A valine on one of the target's strands lay at the centre of the site, touched by three hydrophobic side chains of the starting nanobody. The target was a DUF4143 domain-containing protein from Gammaproteobacteria, possibly a single domain of it. All structures and binding effects were computed rather than measured, and may be mistaken.

Target sequence: MSISRQTVDQYLYEFDQSYQVTYVNYSRANELTDAQLLLTLERGCERKTFAFSQPHFSDVDKNLIASHGLYIAAIKSSPLAPNRVEVGDIEGGFSYFSAKNVKNITPTA

Starting nanobody: QVQLQESGGGLVQAGGSLRLSCAASGSTDSINGMGWYRQAPGKEREFVAGIYIFGITYYADSVKGRFTISRDNAKNTVYLQMNSLKPEDTAVYYCAVATSFRLRGGRPILGEFDYWGQGTQVTVSS

Residues are numbered sequentially along each chain, not by an antibody scheme. The valine was target Val24, in a stretch running from Gln20 to Arg28. The binder's CDR3 and CDR1 lay along this stretch and hydrogen-bonded to its backbone, while CDR2 reached a neighbouring hydrophobic patch. Each step altered the running best, initially the starting nanobody.

## Step 1: positions 28 and 105

Changing threonine 28 to isoleucine and glycine 105 to asparagine did essentially nothing to predicted binding, and neither substitution was kept. In CDR1, Thr28 had hydrogen-bonded to target Arg28 through both backbone and side chain, whereas isoleucine only grazed it. In CDR3, Asn105 retained the backbone hydrogen bond to target Gln20. Binder Asn76 gained a bond to target Arg28, and binder Thr99 lost one to target Asn25.

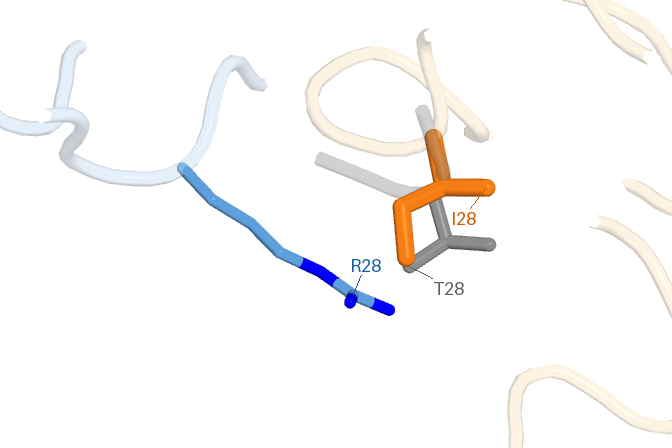
Threonine 28 to isoleucine beside target Arg28, with the old side chain gray, the new one orange and target residues blue. Dashes in these pictures mark polar contacts in a single prediction; only those that persist from model to model count as bonds in the text.

## Step 2: positions 53 and 56

Carrying isoleucine 53 to tryptophan and isoleucine 56 to valine, the binder was severely impaired in predicted binding. In CDR2, Ile53 had rested against target Val24, and Ile56 had brushed target Asn63. The variant could not be placed reliably. Crowding by tryptophan was plausible, but neither substitution was tested alone.

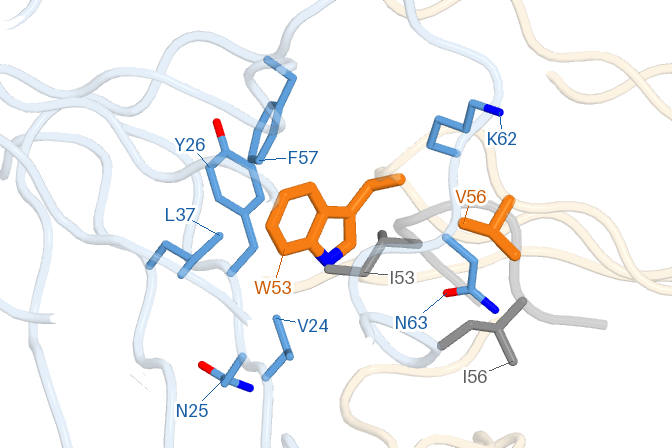
Isoleucine 53 to tryptophan and isoleucine 56 to valine, near target Val24, Phe57 and Asn63.

## Step 3: position 103

As a variant of the running best, leucine 103 to phenylalanine was a weaker binder in the model. In CDR3, Leu103 had lain against target Val21 and Thr22, sharing a backbone hydrogen bond with the latter. Phenylalanine gave up these contacts for target Ile65. New CDR2 contacts with target Phe57 and Leu64 apparently did not compensate.

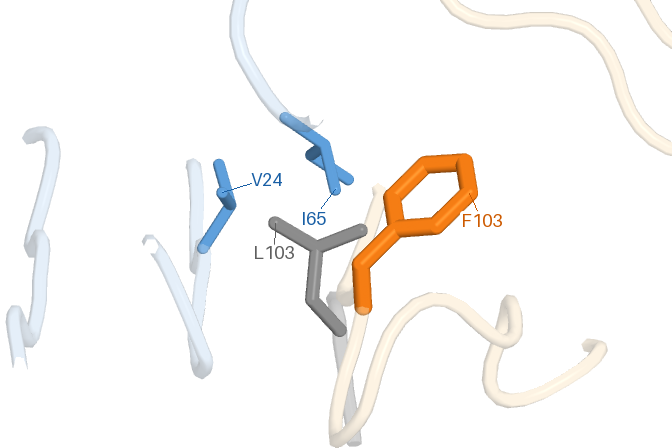
Leucine 103 to phenylalanine near target Val24 and Ile65, with the old binder laid onto the new pose.

## Step 4: positions 54 and 101

Phenylalanine 54 to leucine with phenylalanine 101 to valine was judged a loss for predicted binding. Phe54 in CDR2 had covered the hydrophobic patch of target Val24, Leu37, Leu39, Phe57 and Ile65. Phe101 in CDR3 had met target Val24 through both packing and a backbone hydrogen bond. With both rings replaced by smaller groups, no dependable pose emerged.

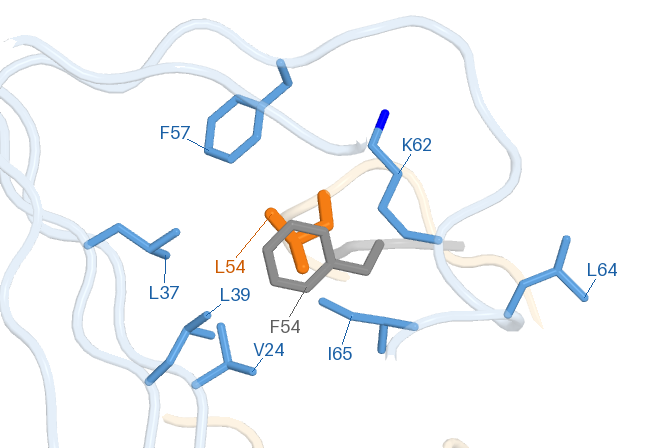
Phenylalanine 54 to leucine among target Val24, Leu37, Leu39, Phe57 and Ile65.

## Step 5: position 102

After arginine 102 to tryptophan, predicted binding was sharply reduced. Arg102 in CDR3 had made only slight contact with target Thr22 and Tyr23, yet the variant's position was uncertain. The contacts did not explain so large an effect.

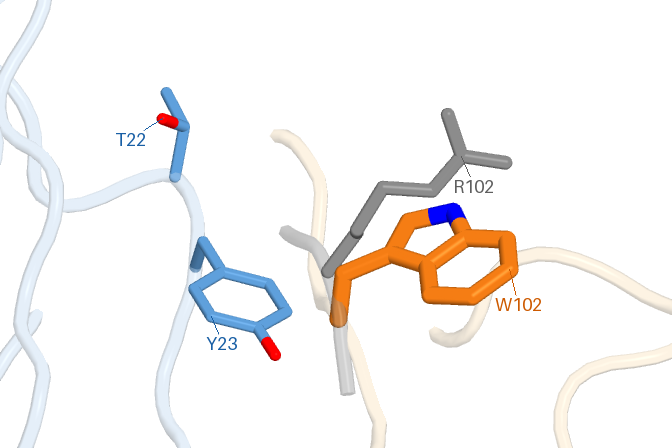
Arginine 102 to tryptophan near target Thr22 and Tyr23, with the variant laid onto the earlier pose.

## Step 6: position 54

The effect of phenylalanine 54 to leucine alone was to reduce predicted binding. Again no dependable pose was found, so this substitution could have accounted for the loss in step 4. Leucine is also hydrophobic, but probably could not span the patch from target Val24 to Ile65 as the flat ring had.

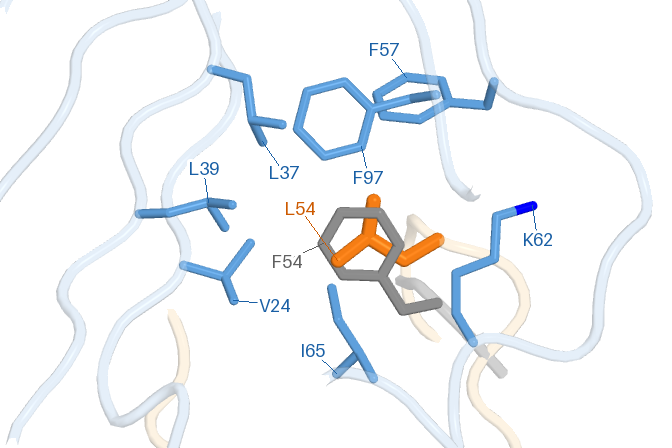
Phenylalanine 54 to leucine with target Val24, Leu37, Phe57 and Ile65.

## Step 7: position 30

Carrying serine 30 to leucine, the binder was about unchanged in predicted binding, and the running best stood. Ser30 in CDR1 had hydrogen-bonded to target Ser27, whereas leucine only skimmed target Tyr26 and Ser27. Around target Arg28, binder Thr28 lost its bonds, the backbones of binder Asp29 and Ile31 gained bonds, and the like-charged binder Arg71 came close. These exchanges may have balanced out.

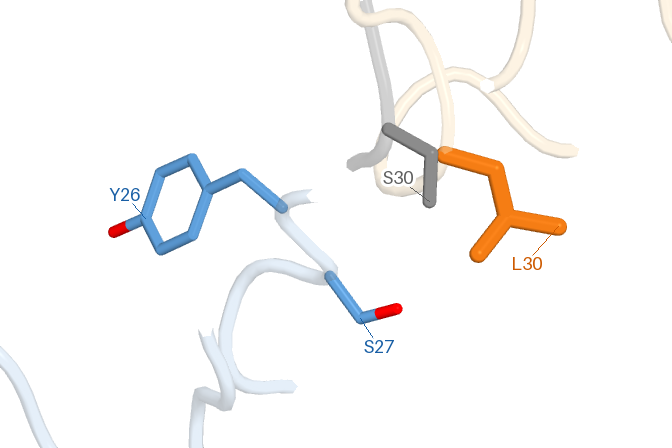
Serine 30 to leucine beside target Tyr26 and Ser27.

## Step 8: positions 30 and 105

Serine 30 to leucine combined with glycine 105 to threonine gave a much weaker predicted binder. The original residues had bonded to target Ser27 and Gln20, respectively, and the variant had no trustworthy placement. Because Leu30 alone had been tolerated, suspicion fell on the combination or on threonine, whose branched side chain restricts the backbone.

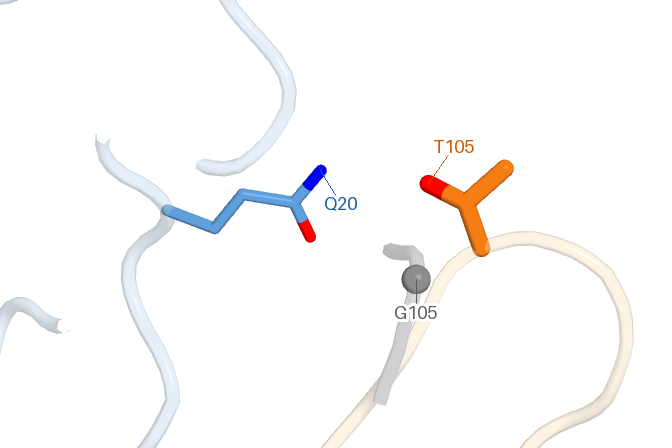
Glycine 105 to threonine near target Gln20, with the variant laid onto the earlier pose.

## Step 9: positions 54 and 102

Phenylalanine 54 to tyrosine with arginine 102 to asparagine amounted to a large predicted loss. The model could not settle where this variant sat. A hydroxyl added to binder Phe54 might have suited the target's hydrophobic patch poorly, but its effect could not be separated from that of replacing the lightly engaged Arg102.

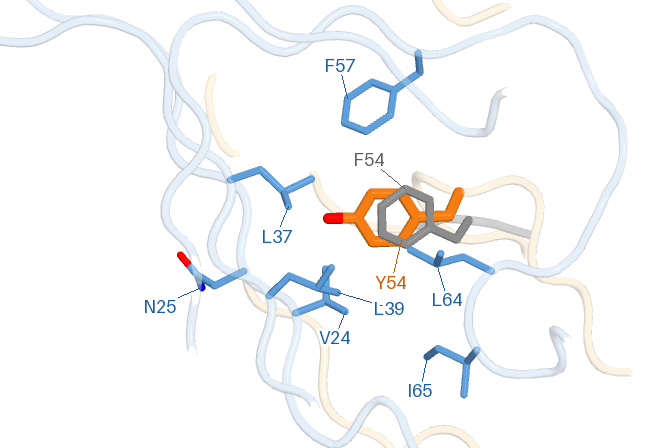
Phenylalanine 54 to tyrosine among target Val24, Leu37, Leu39, Phe57 and Ile65.

## Step 10: position 30

Following serine 30 to glycine, computed binding was reduced. The hydrogen bond to target Ser27 disappeared, leaving a faint contact with target Tyr26, although binder Arg102 now leaned on target Tyr23. Leucine had lost the same bond without penalty, so glycine's flexibility or lack of a side chain was the likelier cause.

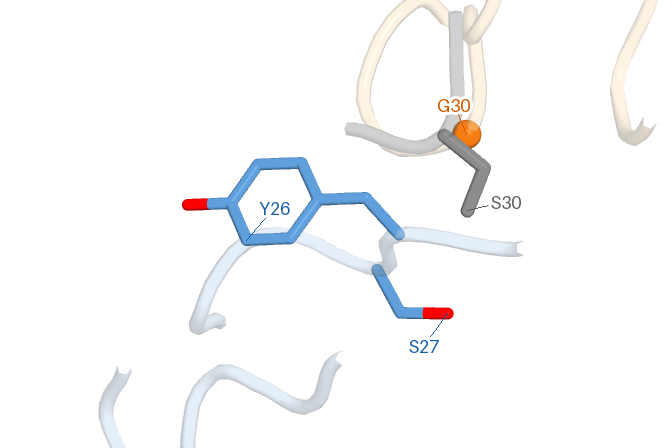
Serine 30 to glycine beside target Tyr26 and Ser27.

## Step 11: position 99

What threonine 99 to histidine did to predicted binding was to lower it greatly. Thr99 in CDR3 had hydrogen-bonded to target Asn25 through its backbone, and the variant yielded no credible complex. The larger ring may have disturbed the shape of the loop.

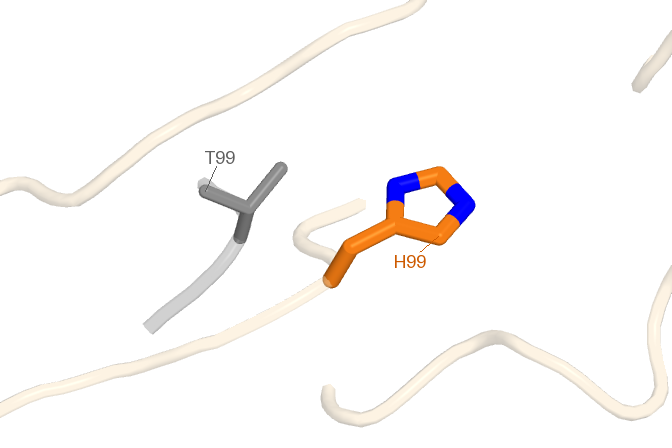
Threonine 99 to histidine, with no target residue close enough to be drawn.

## Step 12: positions 102 and 103

With arginine 102 to asparagine and leucine 103 to phenylalanine, the binder was essentially unchanged in modelled binding, and the pair was not kept. The pose shifted. Asn102 was as marginal a contact as arginine, while Phe103 lay against target Ile65 and bonded to the backbone of target Val24 instead of Thr22. Binder Phe54 gained backbone bonds to target Val60 and Asn63, perhaps offsetting those CDR1 lost to target Arg28.

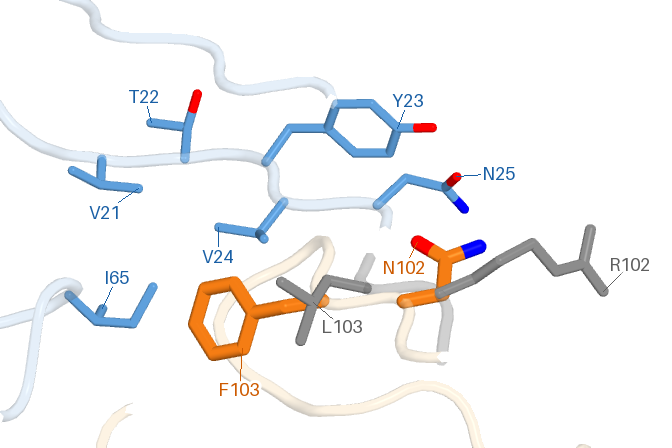
Arginine 102 to asparagine and leucine 103 to phenylalanine near target Thr22, Val24 and Ile65, with the old binder laid onto the new pose.

## Step 13: positions 30 and 103

The variant with serine 30 to tyrosine and leucine 103 to arginine was predicted to be a far weaker binder. Its placement was unresolved. Arginine put a charge where leucine had met target Val21 and Thr22, and tyrosine added bulk where serine had bonded to target Ser27. Either could have been responsible.

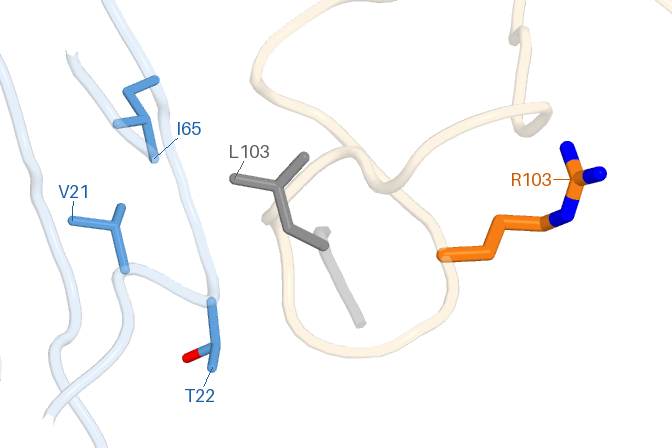
Leucine 103 to arginine near target Val21, Thr22 and Ile65, with the variant laid onto the earlier pose.

## Step 14: position 100

Serine 100 to leucine registered as a heavy loss for predicted binding. Ser100 in CDR3 had nestled against target Tyr23 and Asn25, and the leucine variant could not be positioned with any certainty. The space beside these polar residues probably suited a small side chain.

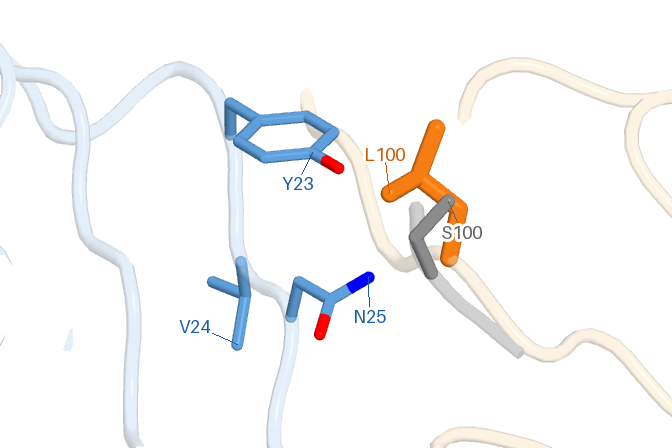
Serine 100 to leucine near target Tyr23, Val24 and Asn25, with the variant laid onto the earlier pose.

## Step 15: position 105

After glycine 105 to asparagine alone, predicted binding was improved, and the variant became the running best. Both residues made the same backbone hydrogen bond to target Gln20, so the contacts did not explain the gain. Asparagine tolerates many glycine-like backbone angles and may have steadied the loop. In step 1, binder Ile28 had presumably cancelled this benefit.

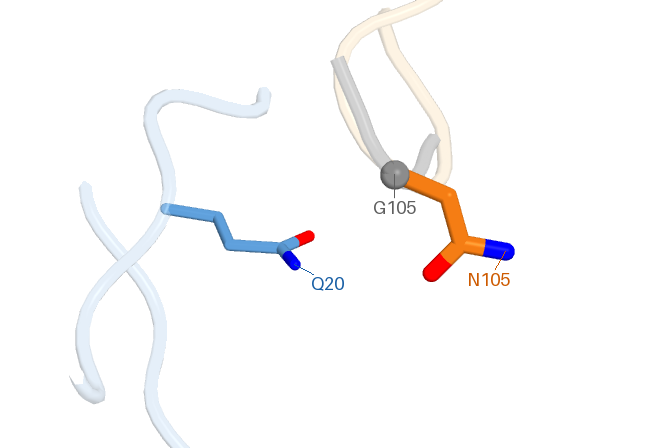
Glycine 105 to asparagine beside target Gln20.

## Step 16: position 56

The effect of isoleucine 56 to leucine was to improve predicted binding further, and it was carried forward with Asn105. In the preceding running best, Ile56 had rested on target Ile65, whereas leucine made no consistent target contact. The reason for the gain was not evident.

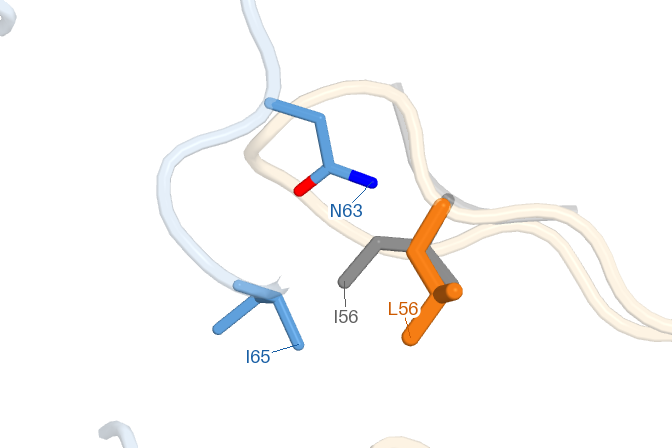
Isoleucine 56 to leucine near target Asn63 and Ile65.

## Step 17: position 103

Carrying leucine 103 to phenylalanine, the updated binder was strongly impaired in predicted binding. Leu103 had by now touched target Val21, Thr22 and Ile65. Phenylalanine kept the backbone bond to Thr22 but exchanged Val21 for Val24, while binder Ile53 and Phe101 lost their packing against that valine. The ring apparently displaced useful contacts, having broken even only in the shifted pose of step 12.

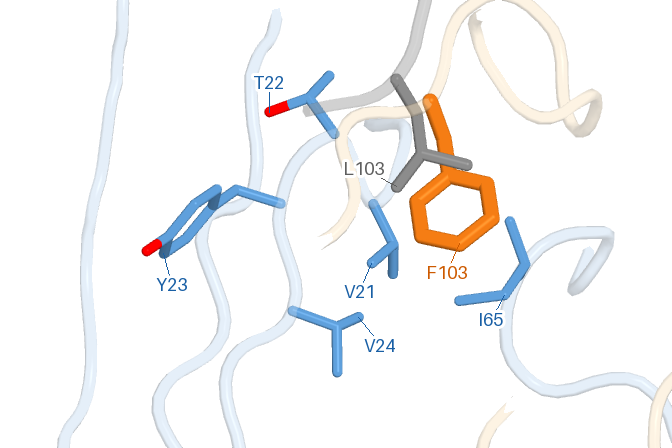
Leucine 103 to phenylalanine among target Val21, Thr22, Val24 and Ile65.

## Step 18: positions 99 and 103

As a variant of the running best, threonine 99 to serine with leucine 103 to valine was a stronger predicted binder, and both substitutions were kept. Ser99, like threonine before it, only brushed target Asn25. Val103 preserved all of leucine's contacts, and valine generally favors an extended backbone. Binder Leu56, Ser100 and Pro108 gained contacts with target Asn63, Tyr23 and Ile65, respectively, while binder Ile53, Phe54 and Asn105 lost those with target Val24, Leu37 and Gln20. Neither substitution could be credited individually.

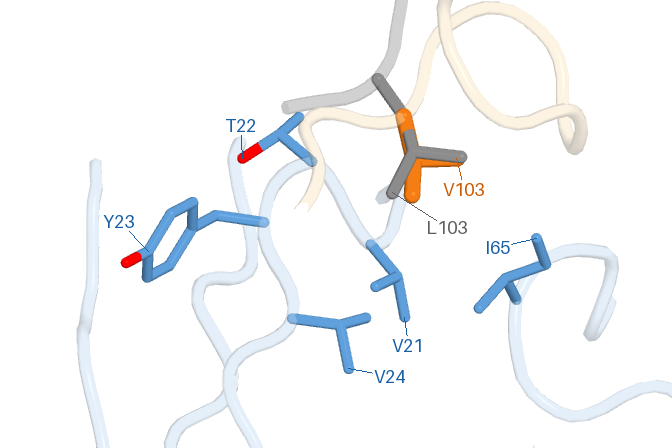
Leucine 103 to valine among target Val21, Thr22 and Ile65.

## Step 19: position 32

Asparagine 32 to tryptophan was assessed as a loss for predicted binding and was discarded. Asn32 in CDR1 had lain against target Asn25 and Tyr26 and hydrogen-bonded to the Tyr26 backbone. Tryptophan kept only the packing with Tyr26. The pose shifted, and binder Asp29 and Ser30 lost bonds to target Arg28 and Ser27, suggesting that the small amide had helped align CDR1.

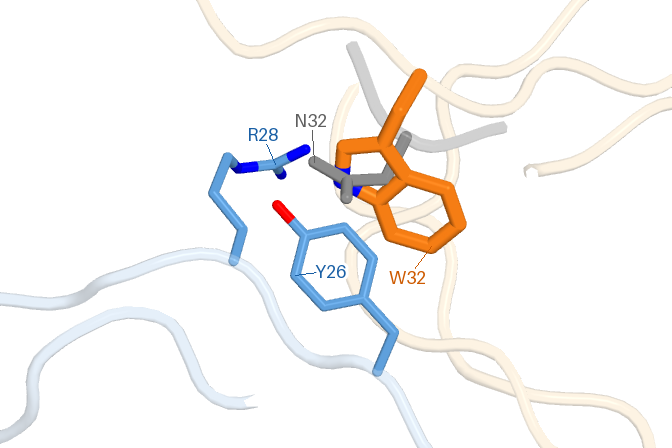
Asparagine 32 to tryptophan near target Tyr26 and Arg28, with the old binder laid onto the new pose.

## The final design and the target's preferences

The best design overall came from step 18 and carried Leu56, Ser99, Val103 and Asn105. It was predicted to bind far better than the starting nanobody, and its interface was modelled with confidence.

Final sequence: QVQLQESGGGLVQAGGSLRLSCAASGSTDSINGMGWYRQAPGKEREFVAGIYIFGLTYYADSVKGRFTISRDNAKNTVYLQMNSLKPEDTAVYYCAVASSFRVRNGRPILGEFDYWGQGTQVTVSS

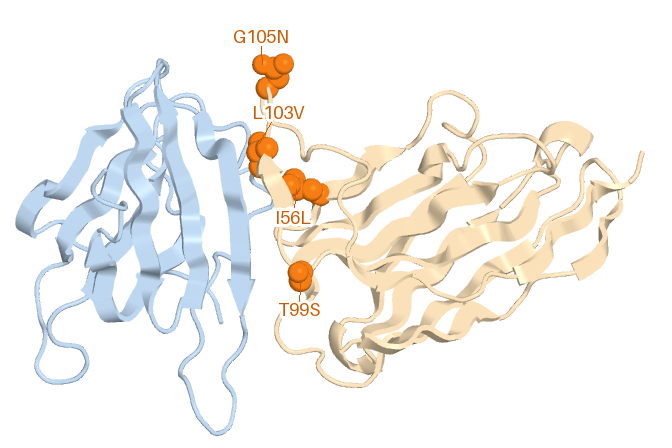
The final complex, with the target pale blue, the binder pale orange and side chains that differ from the start as orange spheres.

The predictions favored a binder that followed the target's backbone, with binder Val103, Phe101 and Asp29 bonded to target Thr22, Val24 and Arg28, respectively. They favored small polar side chains along this stretch: binder Ser100 against target Tyr23 and Asn25, Asn32 against Tyr26, and Ser30 against Ser27, although leucine was tolerated at position 30.

For hydrophobic contact, they favored phenylalanine at binder position 54, against target Val24, Phe57, Leu64 and Ile65, and a compact aliphatic residue at 103, against target Val21, Thr22 and Ile65. Binder Leu56 and Pro108 also met target Ile65 in the final model. Asparagine at binder position 105 and leucine at 56 each helped, for reasons the contacts left open.

The predictions argued against leucine at binder position 54 and glycine at 30. Most broadly, they argued against added bulk along the target strand: tryptophan at binder position 32 or 102, histidine at 99, leucine at 100 and, on its own, phenylalanine at 103.